# Notebook: a computed minibinder for a response regulator

The target is a response regulator, one of the proteins that bacteria use to turn a sensed signal into a cellular response. The sequence may cover one domain of it.

Target sequence: MLNQKVKILIVEDDPDMAELICDLVEAEGWIPLTAPSAEAAQERLQHETVQLVLIDHNLPGLSGRAFAQRLRAQTDVGIVMVTAAGSATDRVLGLEMAADDYVVKPFEPNELTARIKAVLRRTHPQLRHDRELEREQPSTALRLGEWAVDLGQRRAVCLADPTKTLTAAEFALLEILAETPNTPVSRAHILDRMGADSDRFVDRNVDVLVLRLRRKIEQNPDLPCHIQTRRGKGYVLHTDDAGSQP

Starting binder, the first template: SPPSYSSPELAEIFEGVSAVAREEVAALGPGVLRFDTFNAAMNAADYDDAEAPALYERIKGLSLDERLAAVDAYPEFDADQKVHMKRFLEIVEQ

Backbone model:
């Protein structure tokens, strides 16, 4: 897709809110399209290709939730719901049924645009502006044995067994090591980084986390090749098939 | 040589590794010393992965008393490391 700008369809019946969102979308260099109802949005989508739809939850006629469900059944377009405070039940159901994310009104302008960008990264990774100059480069993809790790989306999948997962603490350790691949990270730095996380991990013993992570990702945990110890320096993640160290 | 942990820090680190050993004793029976669990104890003592195999091979077939003696004789461990490594090996035998 050569030089195609991102188009965002804004489904909002309040013209002042629609104008505000259009201004934010334009400020990011995206092309805003508007529709005052789900029915008008469906008509526009017959003639326009868009990368993301912002849907107000409370629309006249067909509700925003019902519209999002209809869109997901037909397309993989990015869907962000815009909802009022206190709509927690609708918000959860929207995410579980169709939407990729939500934004609560009133919102900070930077929050809206950040969530749009996050959804676009997941649904349209690295929008291709010039295909002759750019190959798909899964810069967030990291292969560690049987595991495919997406650091950008904070997701890890065991290709051999999809029921296997990393715990939040194990994934946090992997993220920290991956910040400086092939360069050791001290235990003190790892602990400091994990302590700054608002989730407050129950198991903060670095050596136990490494043992558990090795058992999951190393082909042979007795001879680790991805996560290695460096005496006096901490732990290192090797991101290329560097092999075991003697 | 690398800097040593303070005594309370080392104790906390070894408590975590010892909890793994207790889980393995419950699952596999006493006296079964897996290399990767032993290596985690070595890593807790700030030794790299290349250093664990030689000590493990020396002790894996030994009785508890012989394992404890081997730890006492290991010149690389300081006094605190010896205390905690021996405690770890005692837990493996429970």
């Amino acid at each position: 897709m050569l030089n195609q700008k991102v188009k965002i369809l804004i489904v909002e019946d309040d013209p002042d809110m629609a104008e505000l969102i259009c201004d934010l979308v334009e400020a990011e260099g995206w092309i805003p399209l508007t529709a005052p109802s789900a029915e008008a949005a469906q008509e526009r989508l017959q003639h326009e290709t868009v990368q993301l739809v912002l849907i107000d939850h409370n629309l006249p006629g067909l509700s925003g939730r019902a519209f999002a469900q209809r869109l997901r059944a037909q397309t993989d377009v990015g869907i962000v719901m815009v909802t009022a405070a206190g709509s927690a039940t609708d918000r959860v159901l929207g995410l579980e049924m169709a939407a990729d994310d939500y934004v609560v009104k009133p919102f900070e302008p930077n929050e809206l645009t950040a969530r749009i960008k996050a959804v676009l990264r997941r649904t349209h990774p690295q929008l291709r502006h010039d295909r002759e100059l750019e190959r798909e480069q899964p810069s967030t993809a990291l292969r560690l044995g049987e595991w495919a790790v997406d650091l950008g989306q904070r997701r890890a999948v065991c290709l051999a067994d999809p029921t296997k997962t990393l715990t939040a603490a194990e994934f946090a350790l992997l993220e920290i090591l991956a910040e400086t691949p092939n360069t050791p990270v001290s235990r003190a730095h790892i602990l400091d980084r994990m302590g700054a996380d608002s989730d407050r991990f129950v198991d903060r013993n670095v050596d136990v986390l490494v043992l558990r992570l090795r058992r999951k990702i190393e082909q042979n945990p007795d001879l680790p090749c991805h996560i290695q110890t460096r005496r006096g320096k901490g732990y290192v993640l090797h991101t290329d098939d560097a092999g075991s160290q003697p | 040589s690398p800097p040593s942990y303070s005594s309370p820090e080392l104790a906390e680190i070894f408590e975590g590794v010892s909890a793994v050993a207790r889980e393995e004793v419950a699952a596999l029976g006493p006296g079964v010393l897996r290399f990767d669990t032993f290596n985690a104890a070595m890593n807790a003592a700030d030794y790299d992965d290349a250093e664990a195999p030689a000590l493990y091979e020396r002790i894996k077939g030994l009785s508890l008393d012989e394992r404890l003696a081997a730890v006492d004789a290991y010149p690389e461990f300081d006094a605190d490391q010896k205390v905690h490594m021996k405690r770890f090996l005692e837990i493996v035998e429970q």

All structures here are computed models, and every effect on binding is a model's reasonable guess, not a laboratory result.

The modelled site on the target is rich in arginine. Its helices present R187, R212, R214 and R215, with V208 and L211 forming a small greasy patch and D207 close by. A strand pair adds Q228, T229, R230, K233 and Y235, and R231 and G232 sit in the loop between strands. Other loops contribute N205, P221, D222 and P224.

The binder meets this surface with three helices and the loops around them. In the starting model, E24 on helix 1 and D36 on helix 2 formed salt bridges with the target's R215, D49 on helix 3 with R214, and E51 and E76 with R231. V20 covered V208 and L211, while N43, in the middle of helix 2, hydrogen-bonded to R214 and T229.

## 1. D48->W

This variant was far less likely to bind, by the model, and the template stayed as it was. D48 lies in the binder's loop before helix 3, where it had packed against the target's T229, R230 and R231. The model could not place the variant with confidence, so no new contacts can be read for W48. A likely reason is size: tryptophan is far bulkier than the aspartate that had fitted there.

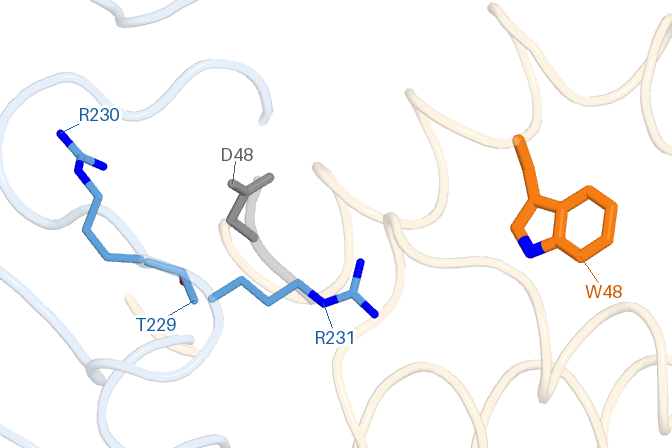
D48->W laid onto the earlier design's pose, with the old side chain gray, the new one orange and the target's T229, R230 and R231 blue. Dashes in these pictures mark polar contacts in a single prediction; a bond that most other predictions lack is treated as absent in the text.

## 2. V20->H

A large predicted loss followed, and the edit was dropped. V20, on helix 1, had rested against the target's V208 and L211, a contact between greasy side chains. With histidine there, the model gave no trustworthy placement of the binder. Histidine is more polar than valine and probably suits that patch less well.

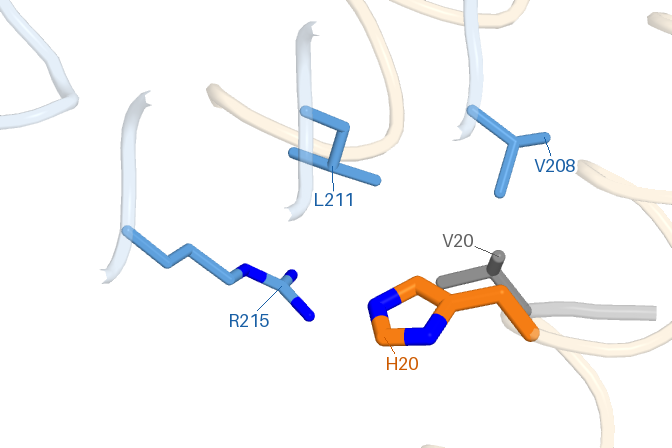
V20->H laid onto the earlier design's pose, near the target's V208, L211 and R215.

## 3. N43->I

Predicted affinity fell sharply, so the template was unchanged. N43 sits in helix 2 and had done several jobs at once: its side chain hydrogen-bonded to the target's R214 and T229 and packed on T229 and Y235, while its backbone bonded to R187. The variant's pose was too uncertain to show what replaced them. Isoleucine's side chain cannot hydrogen-bond, which may account for much of the loss.

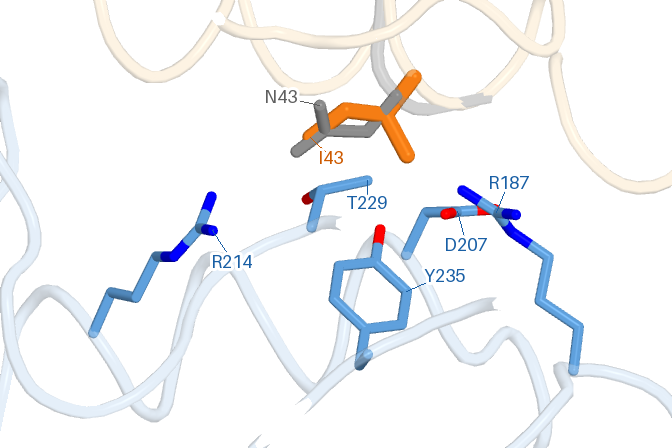
N43->I laid onto the earlier design's pose, near the target's R187, D207, R214, T229 and Y235.

## 4. D36->S + D48->E

By the model, this double variant was much less likely to bind, and neither edit was kept. D36, on helix 2, had formed a salt bridge with the target's R215, packed on L211 and P221, and made a backbone hydrogen bond to D222. D48 had packed on T229, R230 and R231. No reliable pose emerged for the pair. Serine carries no charge to pair with R215, a plausible cost, but the edits came together and the blame cannot be divided.

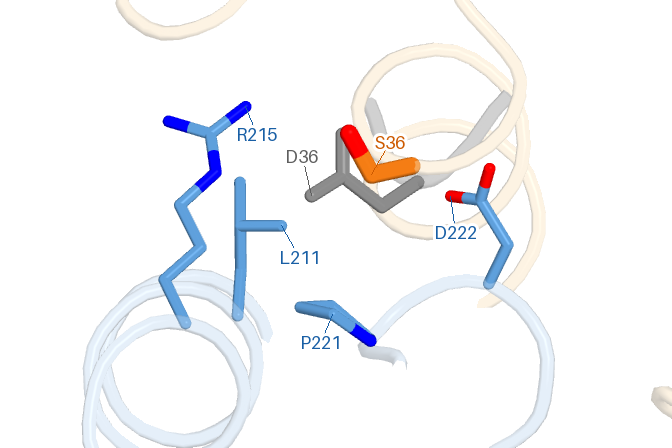
D36->S laid onto the earlier design's pose, near the target's L211, R215, P221 and D222.

## 5. E24->A

Predicted affinity was essentially unchanged, and the template was kept. E24, on helix 1, had formed a salt bridge with the target's R215; A24 made no lasting contact. The binder also shifted in the model. Y5 let go of R187 and the backbone bond from I13 to N205 disappeared, while V20 picked up D207, E23 reached V208 and D46 packed on R231. Those new contacts may have offset the lost ones, so the result doesn't show that the salt bridge was worthless.

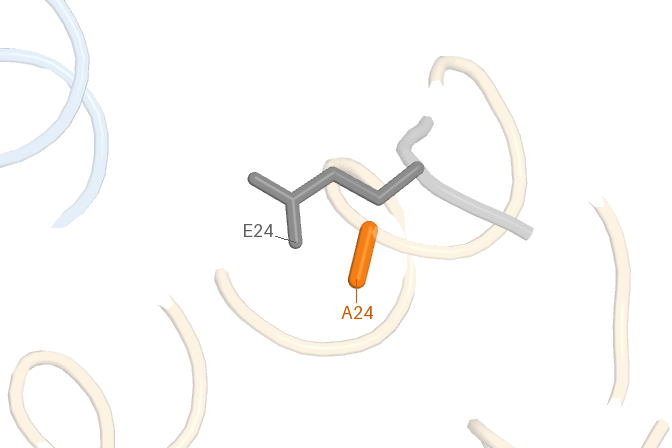
E24->A with the old binder laid onto the new pose; no target residue is close enough to be drawn.

## 6. D46->P

The model predicted a large loss, and the template carried on without this edit. D46 is in the loop after helix 2, and its side chain had hydrogen-bonded to the backbone of the target's G232. The variant had no dependable pose. Proline's side chain cannot make that hydrogen bond, and its rigid ring may also have disturbed the loop.

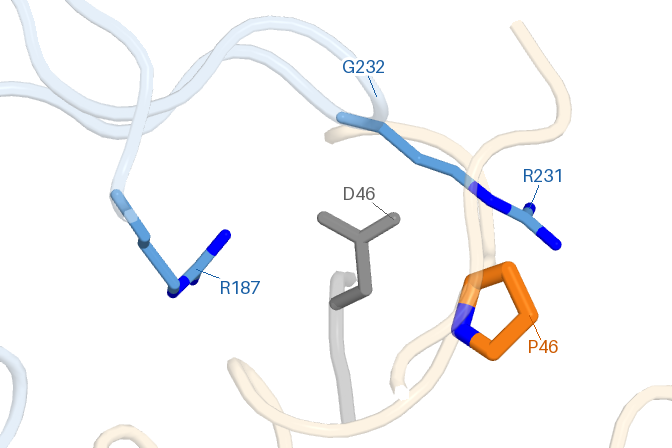
D46->P laid onto the earlier design's pose, near the target's R187, R231 and G232.

## 7. D49->I

This variant was far less likely to bind, by the model, and was set aside. D49, at the start of helix 3, had formed a salt bridge with the target's R214 and hydrogen bonds to both the side chain and the backbone of T229. What I49 did instead is unknown, because the predicted pose was unreliable. Isoleucine has neither the charge nor the hydrogen-bonding groups for those roles, a probable cause of the drop.

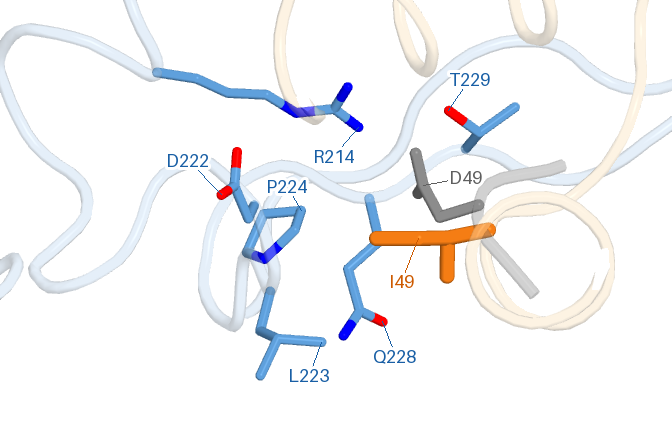
D49->I near the target's R214, D222, L223, P224, Q228 and T229.

## 8. I13->Q

A plain predicted gain made this variant the new template. Position 13 is on helix 1, and its backbone hydrogen bond to the target's N205 was present both before and after the edit. The neighbouring E12 gained a backbone bond to N205 as well. I13's side chain had shown no packing on the target, so a polar glutamine may simply suit this edge of the interface better than an exposed greasy residue.

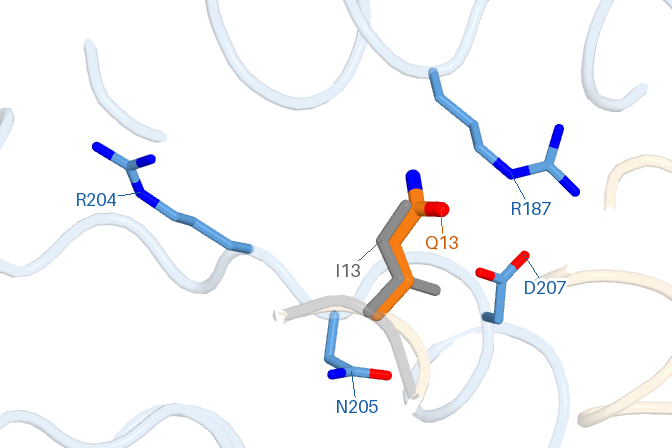
I13->Q with the old binder laid onto the new pose, near the target's R187, R204, N205 and D207.

## 9. D46->N + D48->S

The computed affinity hardly moved, and the template, now carrying Q13, was kept. In that template D46 formed a salt bridge with the target's R187 and a side-chain hydrogen bond to the backbone of G232. N46 kept a hydrogen bond to R187 and bonded to G232 through its own backbone. S48 still packed on R230 and R231, but lost D48's hydrogen bond to the backbone of R231. Elsewhere, E23 gained a salt bridge with R212, while A44 lost its contact with D207 and Y47 its hydrogen bond to R231. Asparagine is still polar, which may be why the contacts of position 46 largely survived; the pair does not show what each edit did alone.

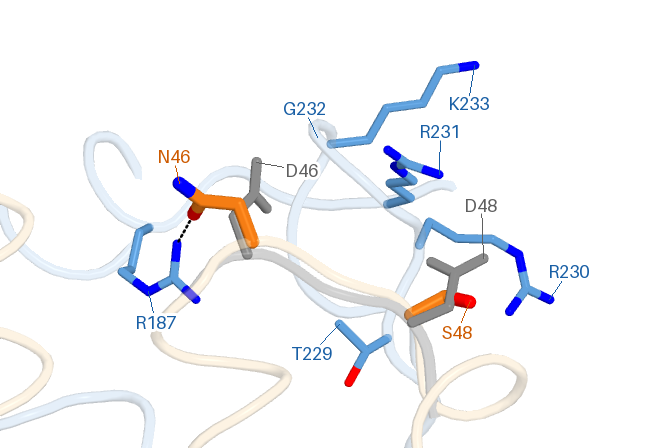
D46->N + D48->S near the target's R187, T229, R230, R231, G232 and K233.

## 10. N43->Y + D49->H

Predicted affinity dropped by a large margin, and the template stayed. Both positions had been bonded to the target's R214 and T229, N43 by hydrogen bonds and D49 by a salt bridge to R214 and hydrogen bonds to T229. The model was unsure where the double variant would sit. Tyrosine is much larger than asparagine, and histidine lacks aspartate's negative charge; either change could have hurt, and this variant cannot separate them.

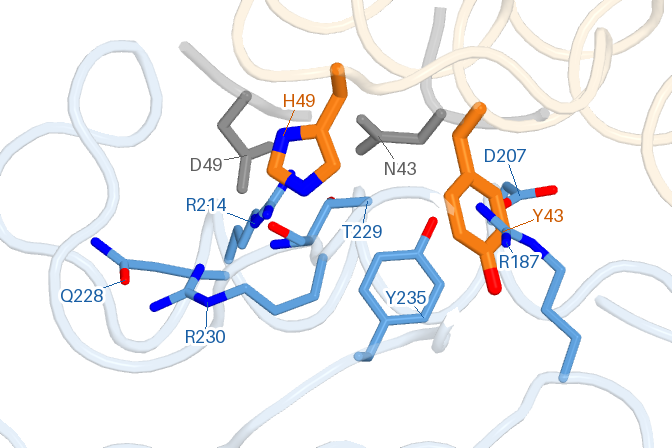
N43->Y + D49->H laid onto the earlier design's pose, near the target's R187, D207, R214, Q228, T229, R230 and Y235.

## 11. V17->L + N39->S

Another large predicted loss, and neither edit entered the template. V17, on helix 1, had only grazed the target's N205, D207 and V208; L17 packed on V208. N39, on helix 2, had brushed R214, and S39 made no lasting contact. E12 also lost its backbone bond to N205. These small changes do not explain so large a fall, and the two edits were not tested apart.

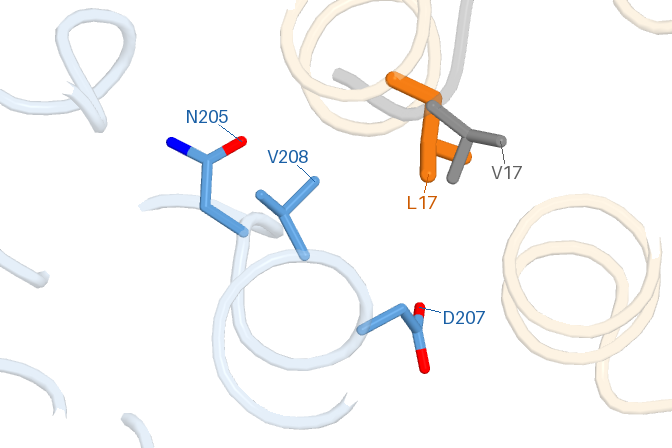
V17->L near the target's N205, D207 and V208.

## 12. P53->G

The model favored this variant by a plain margin, and it became the new template. Position 53, on helix 3, had no lasting contact with the target before or after. Several contacts elsewhere were in fact lost: Y47's hydrogen bond to R231, D48's packing on R230 and D49's packing on P224. The contacts therefore do not explain the gain.

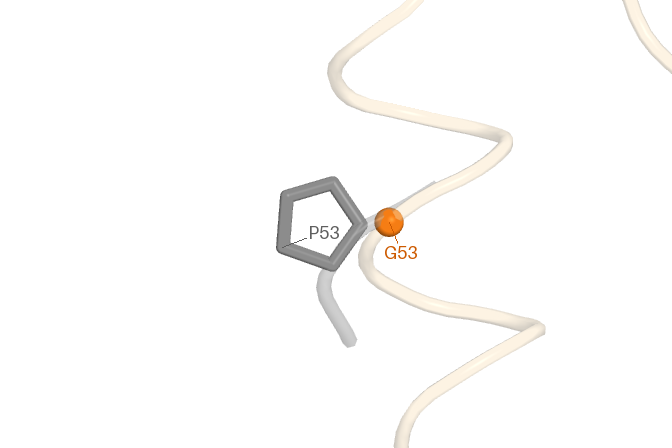
P53->G, with no target residue close enough to be drawn.

## 13. V17->Y

Here the model predicted a large loss, so V17 stayed in the template. Y17 packed on the target's V208, where V17 had made only light contact. Y47 regained its hydrogen bond to R231 and D48 packed on T229, but Y5 lost its hold on R187 and V20 its contact with L211. The larger side chain may have cost helix 1 its better fit, despite the contact it gained.

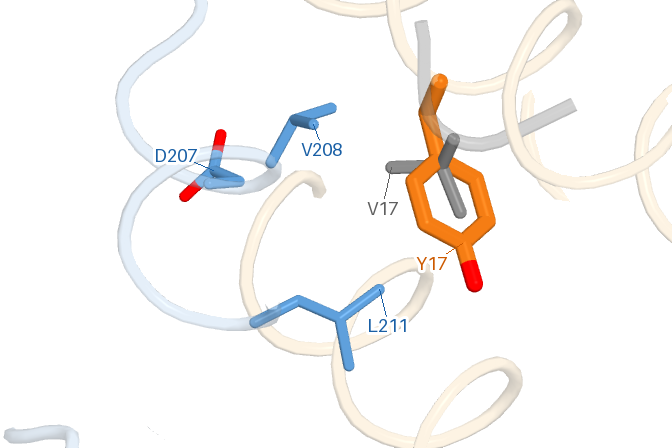
V17->Y near the target's D207, V208 and L211.

## 14. Y47->F + E76->D

This double variant was more likely to bind, by the model, a plain gain that made it the new template. Both positions are in loops facing the target's R231. F47 packed on R231 as Y47 had, so the aromatic contact survived without the hydroxyl. E76 had formed a salt bridge with R231, whereas the shorter D76 only skimmed it. Y5's hydrogen bond to R187 and V20's packing on L211 were also lost. The listed contacts do not account for the gain, and the credit cannot be assigned to either edit.

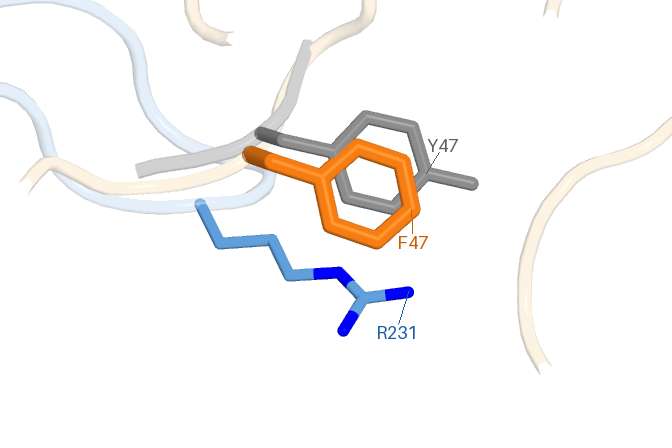
Y47->F near the target's R231.

## 15. D76->G

No real change was predicted, and D76 remained in the template. Both D76 and G76 touched the target's R231 only lightly. With so little contact to lose, the flat result is unsurprising, and it suggests that an acid at this loop position was adding little by this stage.

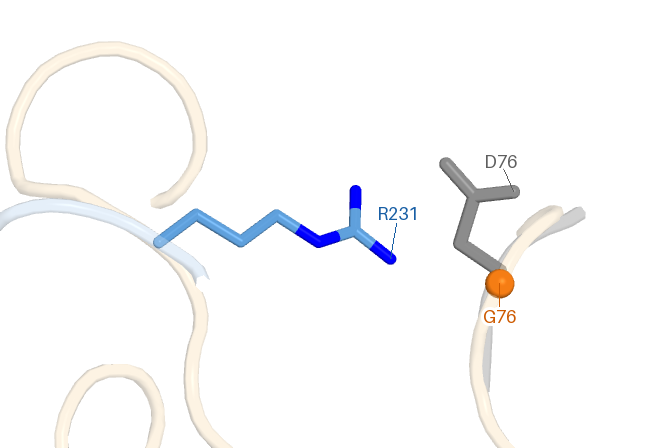
D76->G with the old binder laid onto the new pose, near the target's R231.

## 16. E23->Q + E51->D

Predicted affinity decreased plainly, and the template was retained. E23, on helix 1, had no lasting contact with the target, and neither did Q23. On helix 3, E51 had both packed on R231 and formed a salt bridge with it; D51 kept the salt bridge but lost the packing. V20 regained L211 and D48 packed on T229, without rescuing the variant. Aspartate's shorter side chain may explain the lost packing, though E23->Q was changed at the same time.

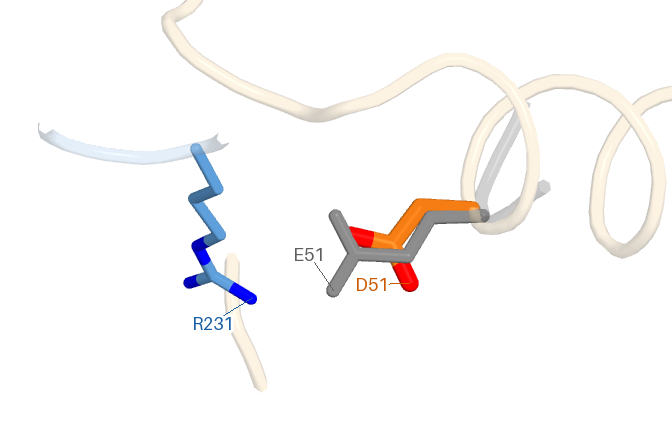
E51->D with the old binder laid onto the new pose, near the target's R231.

## The final design

The overall best was the template from variant 14, which carried I13->Q, P53->G, Y47->F and E76->D. By the model it was far more likely to bind than the starting design, and its predicted interface was confident.

Final binder: SPPSYSSPELAEQFEGVSAVAREEVAALGPGVLRFDTFNAAMNAADFDDAEAGALYERIKGLSLDERLAAVDAYPDFDADQKVHMKRFLEIVEQ

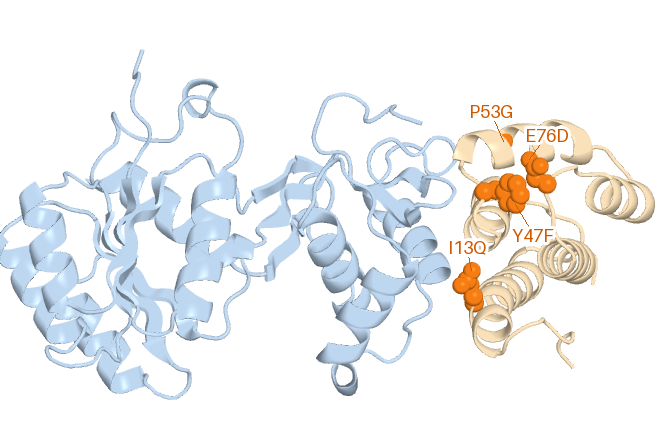
The whole final complex, with the target pale blue, the binder pale orange and the side chains that differ from the start shown as orange spheres.

## What this target wants from a binder

The predictions favor a binder that answers the target's arginines with well-placed acids and polar groups. D49 is the clearest case: it pairs with R214 and bonds to T229, and isoleucine there was predicted to be very costly. N43 needs a compact side chain that can hydrogen-bond to R214 and T229; isoleucine failed alone, and tyrosine failed alongside a change at D49. D36, facing R215, and E51, facing R231, also look worth keeping as they are, though both were tested only in pairs.

Not every acid carried equal weight. Losing E24 was tolerated once the binder shifted, and D76 could become glycine with little predicted change. In the loop before helix 3, position 46 seems to need a polar residue and to reject proline. Position 48 accepted serine alongside D46->N, but not tryptophan.

Near V208 and L211, the predictions favor a small greasy residue at V20 and warn against histidine. V17 is best left as valine: tyrosine was costly alone, and leucine was costly together with N39->S. At the rim, glutamine suited position 13, and an aromatic residue at position 47 can lie against R231 with or without a hydroxyl.

The things to avoid are greasy replacements for bonded polar residues, bulk where a small side chain fits closely, and proline in the contacting loop. P53->G adds a caution: a position that never touches the target can still change the prediction, for reasons the contacts do not reveal.